Substitutions in a minibinder against a YdhG-like domain-containing protein

Target sequence: MEKNTPKMQFKNTDEYISSFPENVQNILNKLRDIIRESAPDAEEAISYGMPTFKLNGNLVHFAAYKNHIGFYPTPSGITAFEKELFSYKQSKGAVQFPIDKPIPFDIVKQIVEFRVKENKAKAGTKRTSTKVKSNYI

Starting binder, 94 residues: NEFDDNIEDIYYILKALENANFKNEEDIEEAMALLEARIAEALYESGDDDDDDDSSSSSSSDRSSKKAFLQAIYKIMREIMRRQFRRLRRRRRQ

Computed backbone of the complex, before any changes:
């Protein structure tokens, strides 16, 4: 029984986004832009097969699925915004935004800003040097 | 099908987690939450979105088997994560 190549072989976020229909690409590009605006020092990568922003560690991930966008701001990001995310399907570290409904980009912005502050504070209390400057591939 | 594709993604993530050398507890917790979210996606995609409404026309025994399988994956994931936490804490104590 032969296996196809894994879905997780995107080299970068541009390649990932390009693999979807145009309406989904527009949503993903808007998400990417919001995160870039909120975290201008973050680096972009592919982790676990999906777009990832890193700033003193993982910051947020996002992915597109058939009927929703998955947004993964870590458990602390979900917990801190539990009230704002109440009406969405969520789990410990993720929230789902239906593609056929408006994406709450304002809430996304607030979550990313919170995560930026959190990651910067943790870097200040643990170590002053960055562990690794990741090579982008 | 979408369920099989999601299972392959989960398997790949589990292998990556098992082989990872995590440097802090935050990274372990993030990986755990990410995998839990992927498992939830697999359950969501495999049964509840057949149509635009929850008409419950799908076979419930097939959905129950997929859910039981994914719960077994949860247990494996948690064991891997417990090992990673122990490895990290042992290194920090030494």
């Amino acid at each position: 029984m032969e296996k196809n190549t894994p879905k997780m072989q995107f080299k970068n976020t541009d390649e990932y986004i390009s693999s979807f229909p145009e309406n989904v690409q527009n949503i993903l590009n808007k998400l990417r832009d919001i995160i870039r605006e909120s975290a201008p020092d973050a680096e972009e990568a592919i982790s676990y097969g999906m777009p990832t922003f890193k700033l003193n560690g993982n910051l947020v991930h996002f992915a597109a699925y058939k009927n929703h966008i998955g947004f993964y701001p870590t458990p602390s990001g979900i917990t801190a915004f539990e009230k704002e995310l109440f009406s969405y399907k969520q789990s410990k570290g993720a929230v789902q935004f239906p593609i056929d409904k408006p994406i709450p980009f304002d809430i996304v912005k607030q979550i990313v800003e919170f995560r930026v502050k959190e990651n910067k504070a943790k870097a200040g209390t643990k170590r002053t040097s960055t562990k690794v400057k990741s090579n982008y591939i | 099908n979408e369920f099989d594709d999601n299972i392959e993604d989960i398997y790949y993530i589990l292998k990556a987690l098992e082989n990872a050398n995590f440097k802090n507890e935050e990274d372990i917790e993030e990986a755990m939450a990410l995998l839990e979210a992927r498992i939830a996606e697999a359950l969501y995609e495999s049964g509840d979105d057949d149509d635009d409404d929850d008409s419950s026309s799908s076979s419930s025994s097939d959905r129950s088997s997929k859910k039981a399988f994914l719960q077994a994956i949860y247990k494996i994931m948690r064991e891997i994560m417990r090992r990673q936490f122990r490895r990290l804490r042992r290194r920090r104590r030494q």

The starting binder met the target with two helices. On helix 1, I13 and L17 lay against target Y48, Y12 touched target M8, and E2 paired with target K66. On helix 2, L34 sat among target Y48, M50 and Y72, while E41 hydrogen-bonded to target H68, Y72 and Q96. All structures and binding changes described here were computed, and none was measured in the lab. Each variant was built on, and compared with, the best design so far, called the baseline.

Variant 1. L17S+E30K+E41K was expected to weaken binding greatly. In the baseline, L17 had covered target Y48, E30 had hydrogen-bonded to target N58, and E41 had done so to target H68, Y72 and Q96. Serine offers little nonpolar surface, and lysine's side chain cannot accept hydrogen bonds, so any of the substitutions could have hurt. The variant could not be placed reliably on the target.

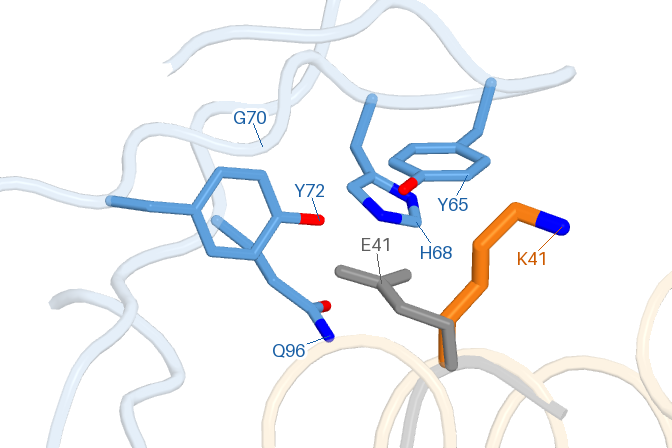
E41K laid onto the earlier design's pose, with the old side chain in gray, the new one in orange, and target Y65, H68, Y72 and Q96 in blue. Dashes in these pictures mark polar contacts in a single prediction; the text goes by what most predictions agree on, which may be fewer bonds.

Variant 2. When D5E was applied, predicted binding persisted almost unchanged. D5, on helix 1, had no stable partner, and the longer glutamate only grazed target K7, apparently too lightly to matter. The baseline stood.

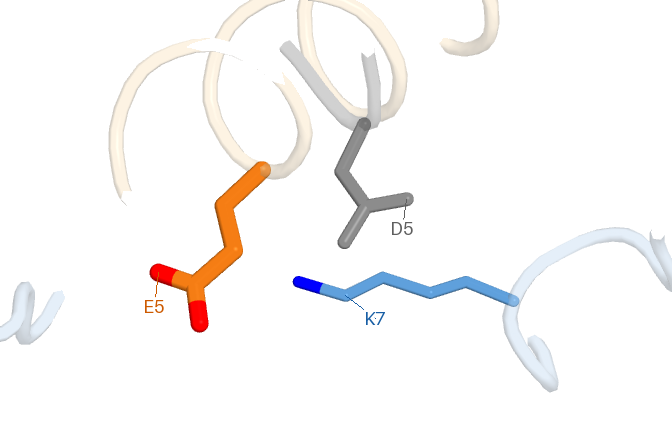
D5E beside target K7.

Variant 3. For predicted binding, E2D+N6Q+E30D was beneficial, and it became the baseline. The binder shifted, and position 2 traded its salt bridge with target K66 for hydrogen bonds to target H68 and the backbone of K66 and N67. Binder Q6 reached target Y65, where N6 had had no lasting contact, while D30 gave up E30's hold on target N58 and T74. The gains on helix 1 may have outweighed that loss, but no substitution was tested alone.

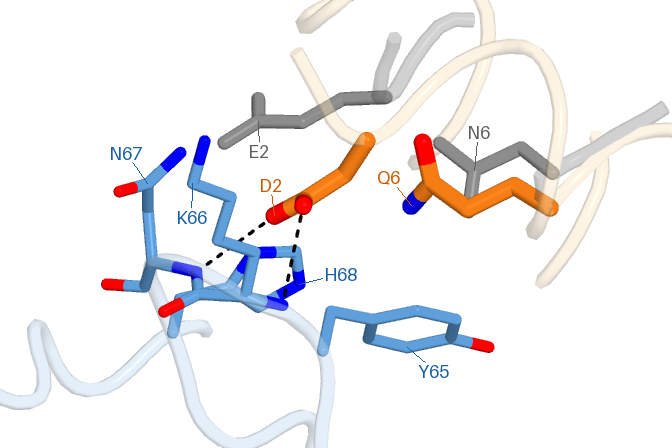
E2D and N6Q near target Y65, K66, N67 and H68, with the old binder laid onto the new pose.

Variant 4. With A37N, modelled affinity fell far below the baseline's. A37, on helix 2, had rested against target G93, and the variant had no dependable binding arrangement. A methyl group facing a glycine lies close to the target's backbone, so there was probably no room for asparagine.

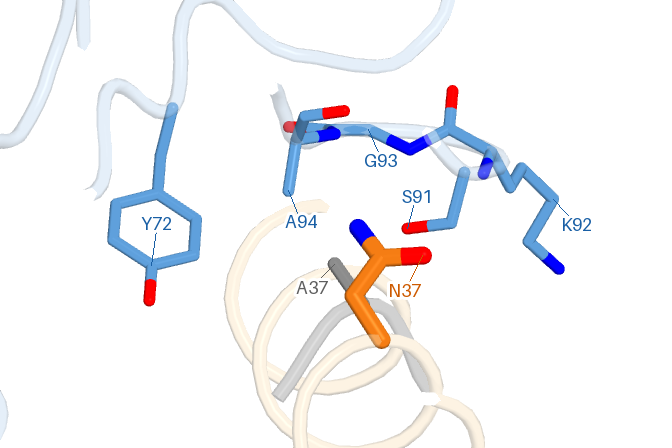
A37N with target Y72, S91, K92, G93 and A94.

Variant 5. Under E36L, the computed interface became much weaker. E36, on helix 2, had formed a salt bridge with target K92, which leucine cannot make. The variant's position on the target was uncertain, leaving open whether the lost charge or the added nonpolar group was responsible.

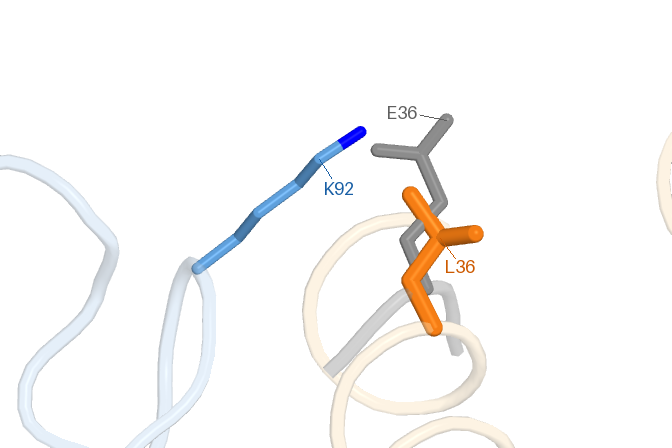
E36L beside target K92.

Variant 6. E36K was expected to leave binding about as it was, and it was not kept. The salt bridge to target K92 disappeared, and as the binder moved, D30 met target T74 and L34 left target Y48. The bridge therefore looked dispensable, suggesting that the trouble with E36L lay in leucine itself, perhaps because this position suited a flexible, polar side chain.

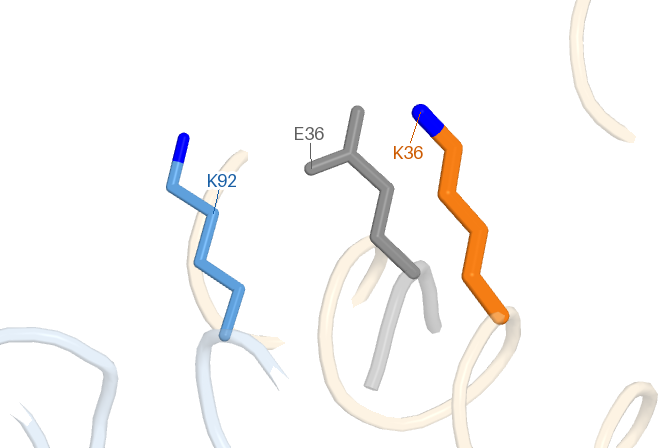
E36K beside target K92.

Variant 7. When D52A was applied, modelled binding stayed about level. Neither aspartate nor alanine at this binder loop position made lasting contact with the target, which probably explained the indifference. The baseline kept D52.

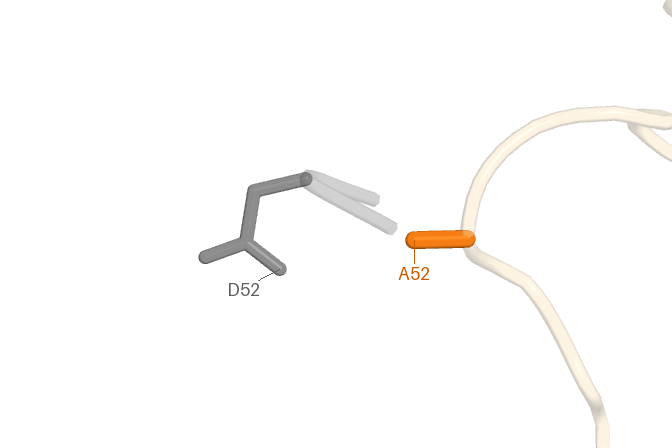
D52A, with the old binder laid onto the new pose and no target residue near enough to draw.

Variant 8. For predicted binding, Y12W+A33V+E41H was detrimental. Y12 had touched target N4 and M8, A33 had lain against target P75, and E41 had hydrogen-bonded to target H68 and Y72. Each replacement was bulkier and might have crowded its site, but without a trustworthy model of the new complex the cause could not be narrowed down.

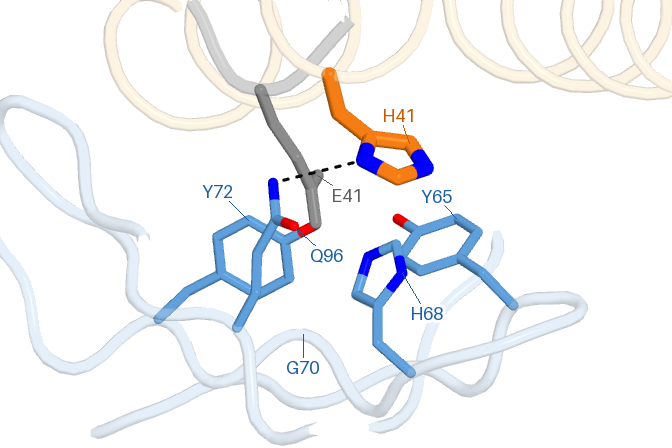
E41H with target Y65, H68, Y72 and Q96.

Variant 9. Relative to the baseline, E41Q+E45D+D51N lowered the computed affinity. On helix 2, Q41 still touched target Q96 but lacked E41's hydrogen bonds to target H68 and Y72, and position 45 switched its hydrogen bond from target H68 to Q96. Loop position 51 had no steady partner either way. Losing the bonds to target H68 and Y72 was a plausible cause, though the substitutions were not separated.

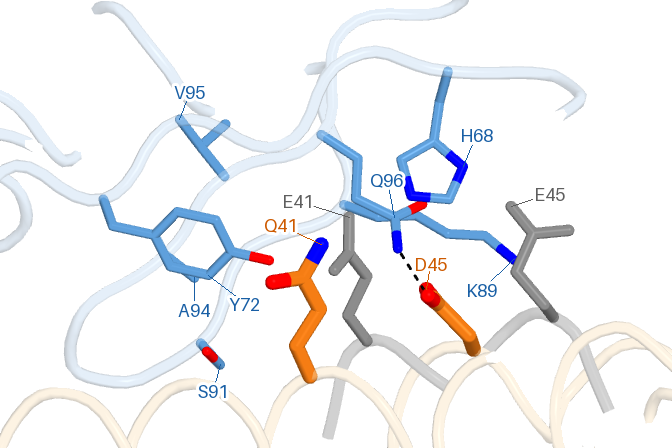
E41Q and E45D with target H68, Y72, K89 and Q96.

Variant 10. Under D9Q+L34D+D51Q, the predicted interface became far weaker, and no reliable bound arrangement emerged. L34 had nestled among target Y48, M50, H61 and Y72, D9 had hydrogen-bonded to target Y65, and D51 had been free. Burying a charge among largely nonpolar side chains is costly, which made L34D the likeliest cause, although it was never tried alone.

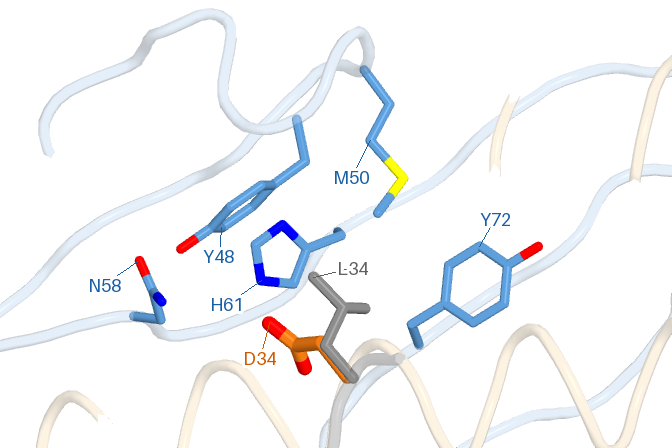
L34D laid onto the earlier design's pose, with target Y48, M50, H61 and Y72.

Variant 11. A37G was expected to improve binding greatly, and it was carried forward. Alanine had pressed on target G93, whereas glycine only brushed target S91 and A94, and the binder settled into a different position. Glycine usually costs a helix some stability, but removing the methyl group may have let helix 2 fit the target better. That reading agreed with the large predicted loss for A37N.

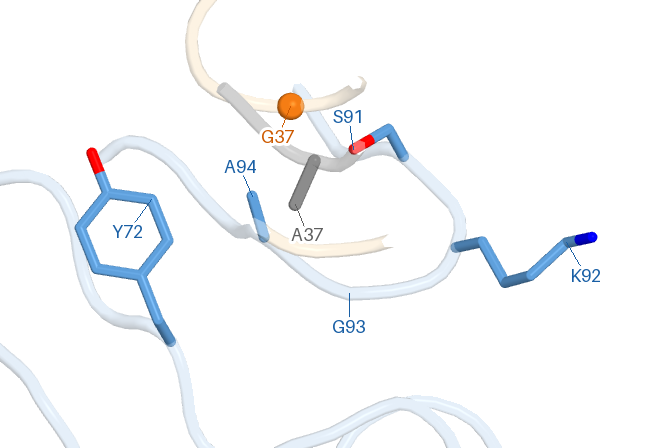
A37G with target Y72, S91, K92, G93 and A94.

Variant 12. With D2K, modelled affinity was neither clearly raised nor lowered, and D2 stayed. In the current baseline, D2 formed a salt bridge with target K66. Lysine still touched that residue but brought like charges together. The contacts did not explain why this cost so little, though a residue near the end of a chain may adjust easily.

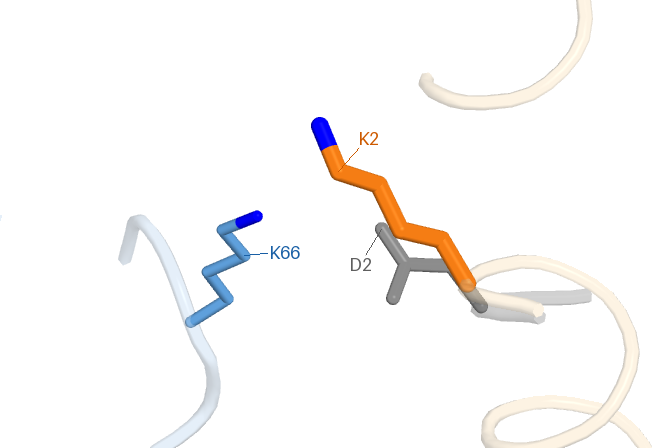
D2K beside target K66.

Variant 13. Under E41D, the computed interface became stronger, giving a new baseline. Aspartate kept the hydrogen bonds to target H68 and Y72 and added others to target Y65 and Q96. As the binder shifted, its A40 backbone bonded to target Q96 and Y44 reached target N67 and H68, while A16 left target Y48. The shorter side chain probably drew this part of helix 2 closer.

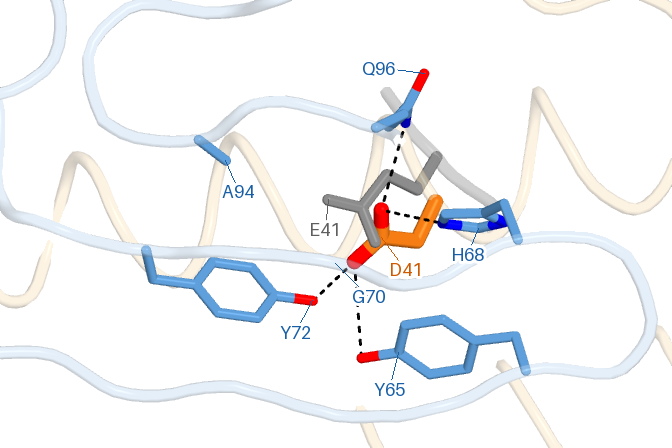
E41D with target Y65, H68, Y72 and Q96.

Variant 14. When Y44V was applied, predicted binding weakened sharply. Y44, on helix 2, had spread across target N67, H68, K89 and Q96, of which valine reached only H68. The binder moved, and although L34 gained contact with target M50, hydrogen bonds were lost from A40 to target Q96, D41 to target Y65 and E45 to target N67. The broad ring seemed both to cover the surface and to keep its neighbours aligned.

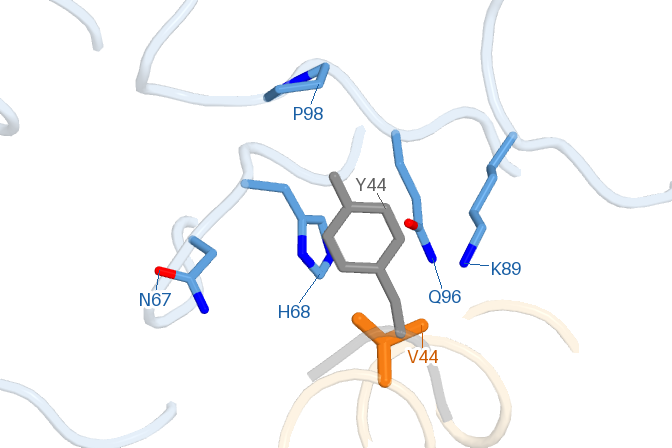
Y44V with target N67, H68, K89, Q96 and P98.

Variant 15. For predicted binding, D41T was roughly neutral, and D41 was retained. Threonine still lay against target Y65 and H68 but hydrogen-bonded only to H68. Binder A40 and Y44 lost contacts, while A16 regained target Y48. Neither the negative charge nor the full hydrogen-bond network appeared essential at position 41, where being short and polar may have mattered more.

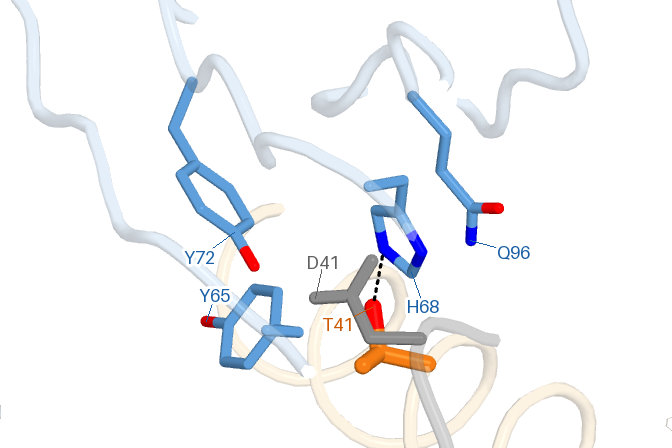
D41T with target Y65, H68, Y72 and Q96.

Variant 16. Y12F was expected to leave binding essentially as it was, and it was not adopted. Either ring on helix 1 rested against target M8, so the tyrosine hydroxyl seemed to contribute little.

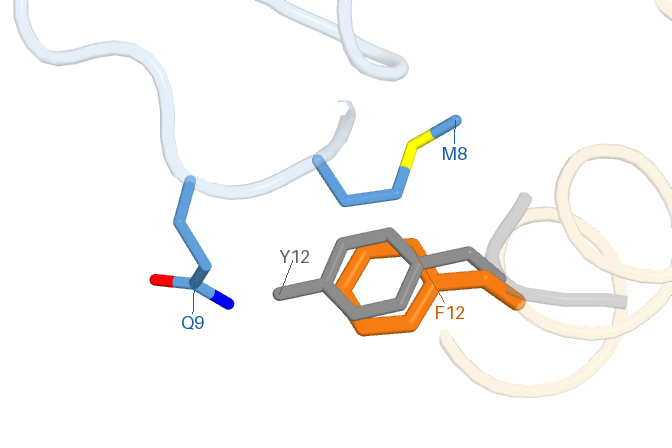
Y12F with target M8 and Q9.

The best design overall was variant 13, which carried E2D+N6Q+E30D+A37G+E41D. It was predicted to bind far better than the starting binder, and its interface was modelled with confidence.

Final binder: NDFDDQIEDIYYILKALENANFKNEEDIEDAMALLEGRIADALYESGDDDDDDDSSSSSSSDRSSKKAFLQAIYKIMREIMRRQFRRLRRRRRQ

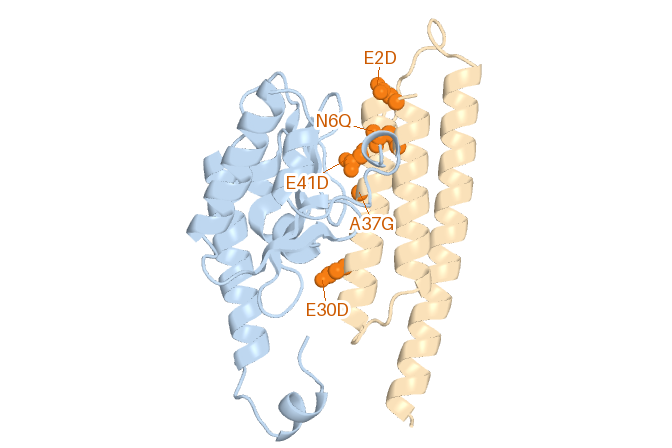
The whole final complex, with the target in pale blue, the binder in pale orange and the side chains that differ from the start as orange spheres.

The predictions favored a binder that laid helix 2 closely along the target. The clearest preferences were glycine at position 37, facing target S91 to A94; a short polar residue, aspartate or threonine, at 41, beside target Y65 and H68; and a large ring such as tyrosine at 44, spanning target N67, H68, K89 and Q96. Binder I13, L17 and L34 supplied nonpolar cover around target Y48, and either tyrosine or phenylalanine served at 12. In the final model, E45 also hydrogen-bonded to the backbone of target K66 to H68, and E26 and D49 paired with target K122 and K89 respectively, though none of these acids was tested alone.

The predictions disfavored added bulk at binder position 37, leucine at 36 and valine at 44. Less certainly, because they came with other substitutions, they also argued against a charge at 34 and against lysine, histidine or glutamine at 41.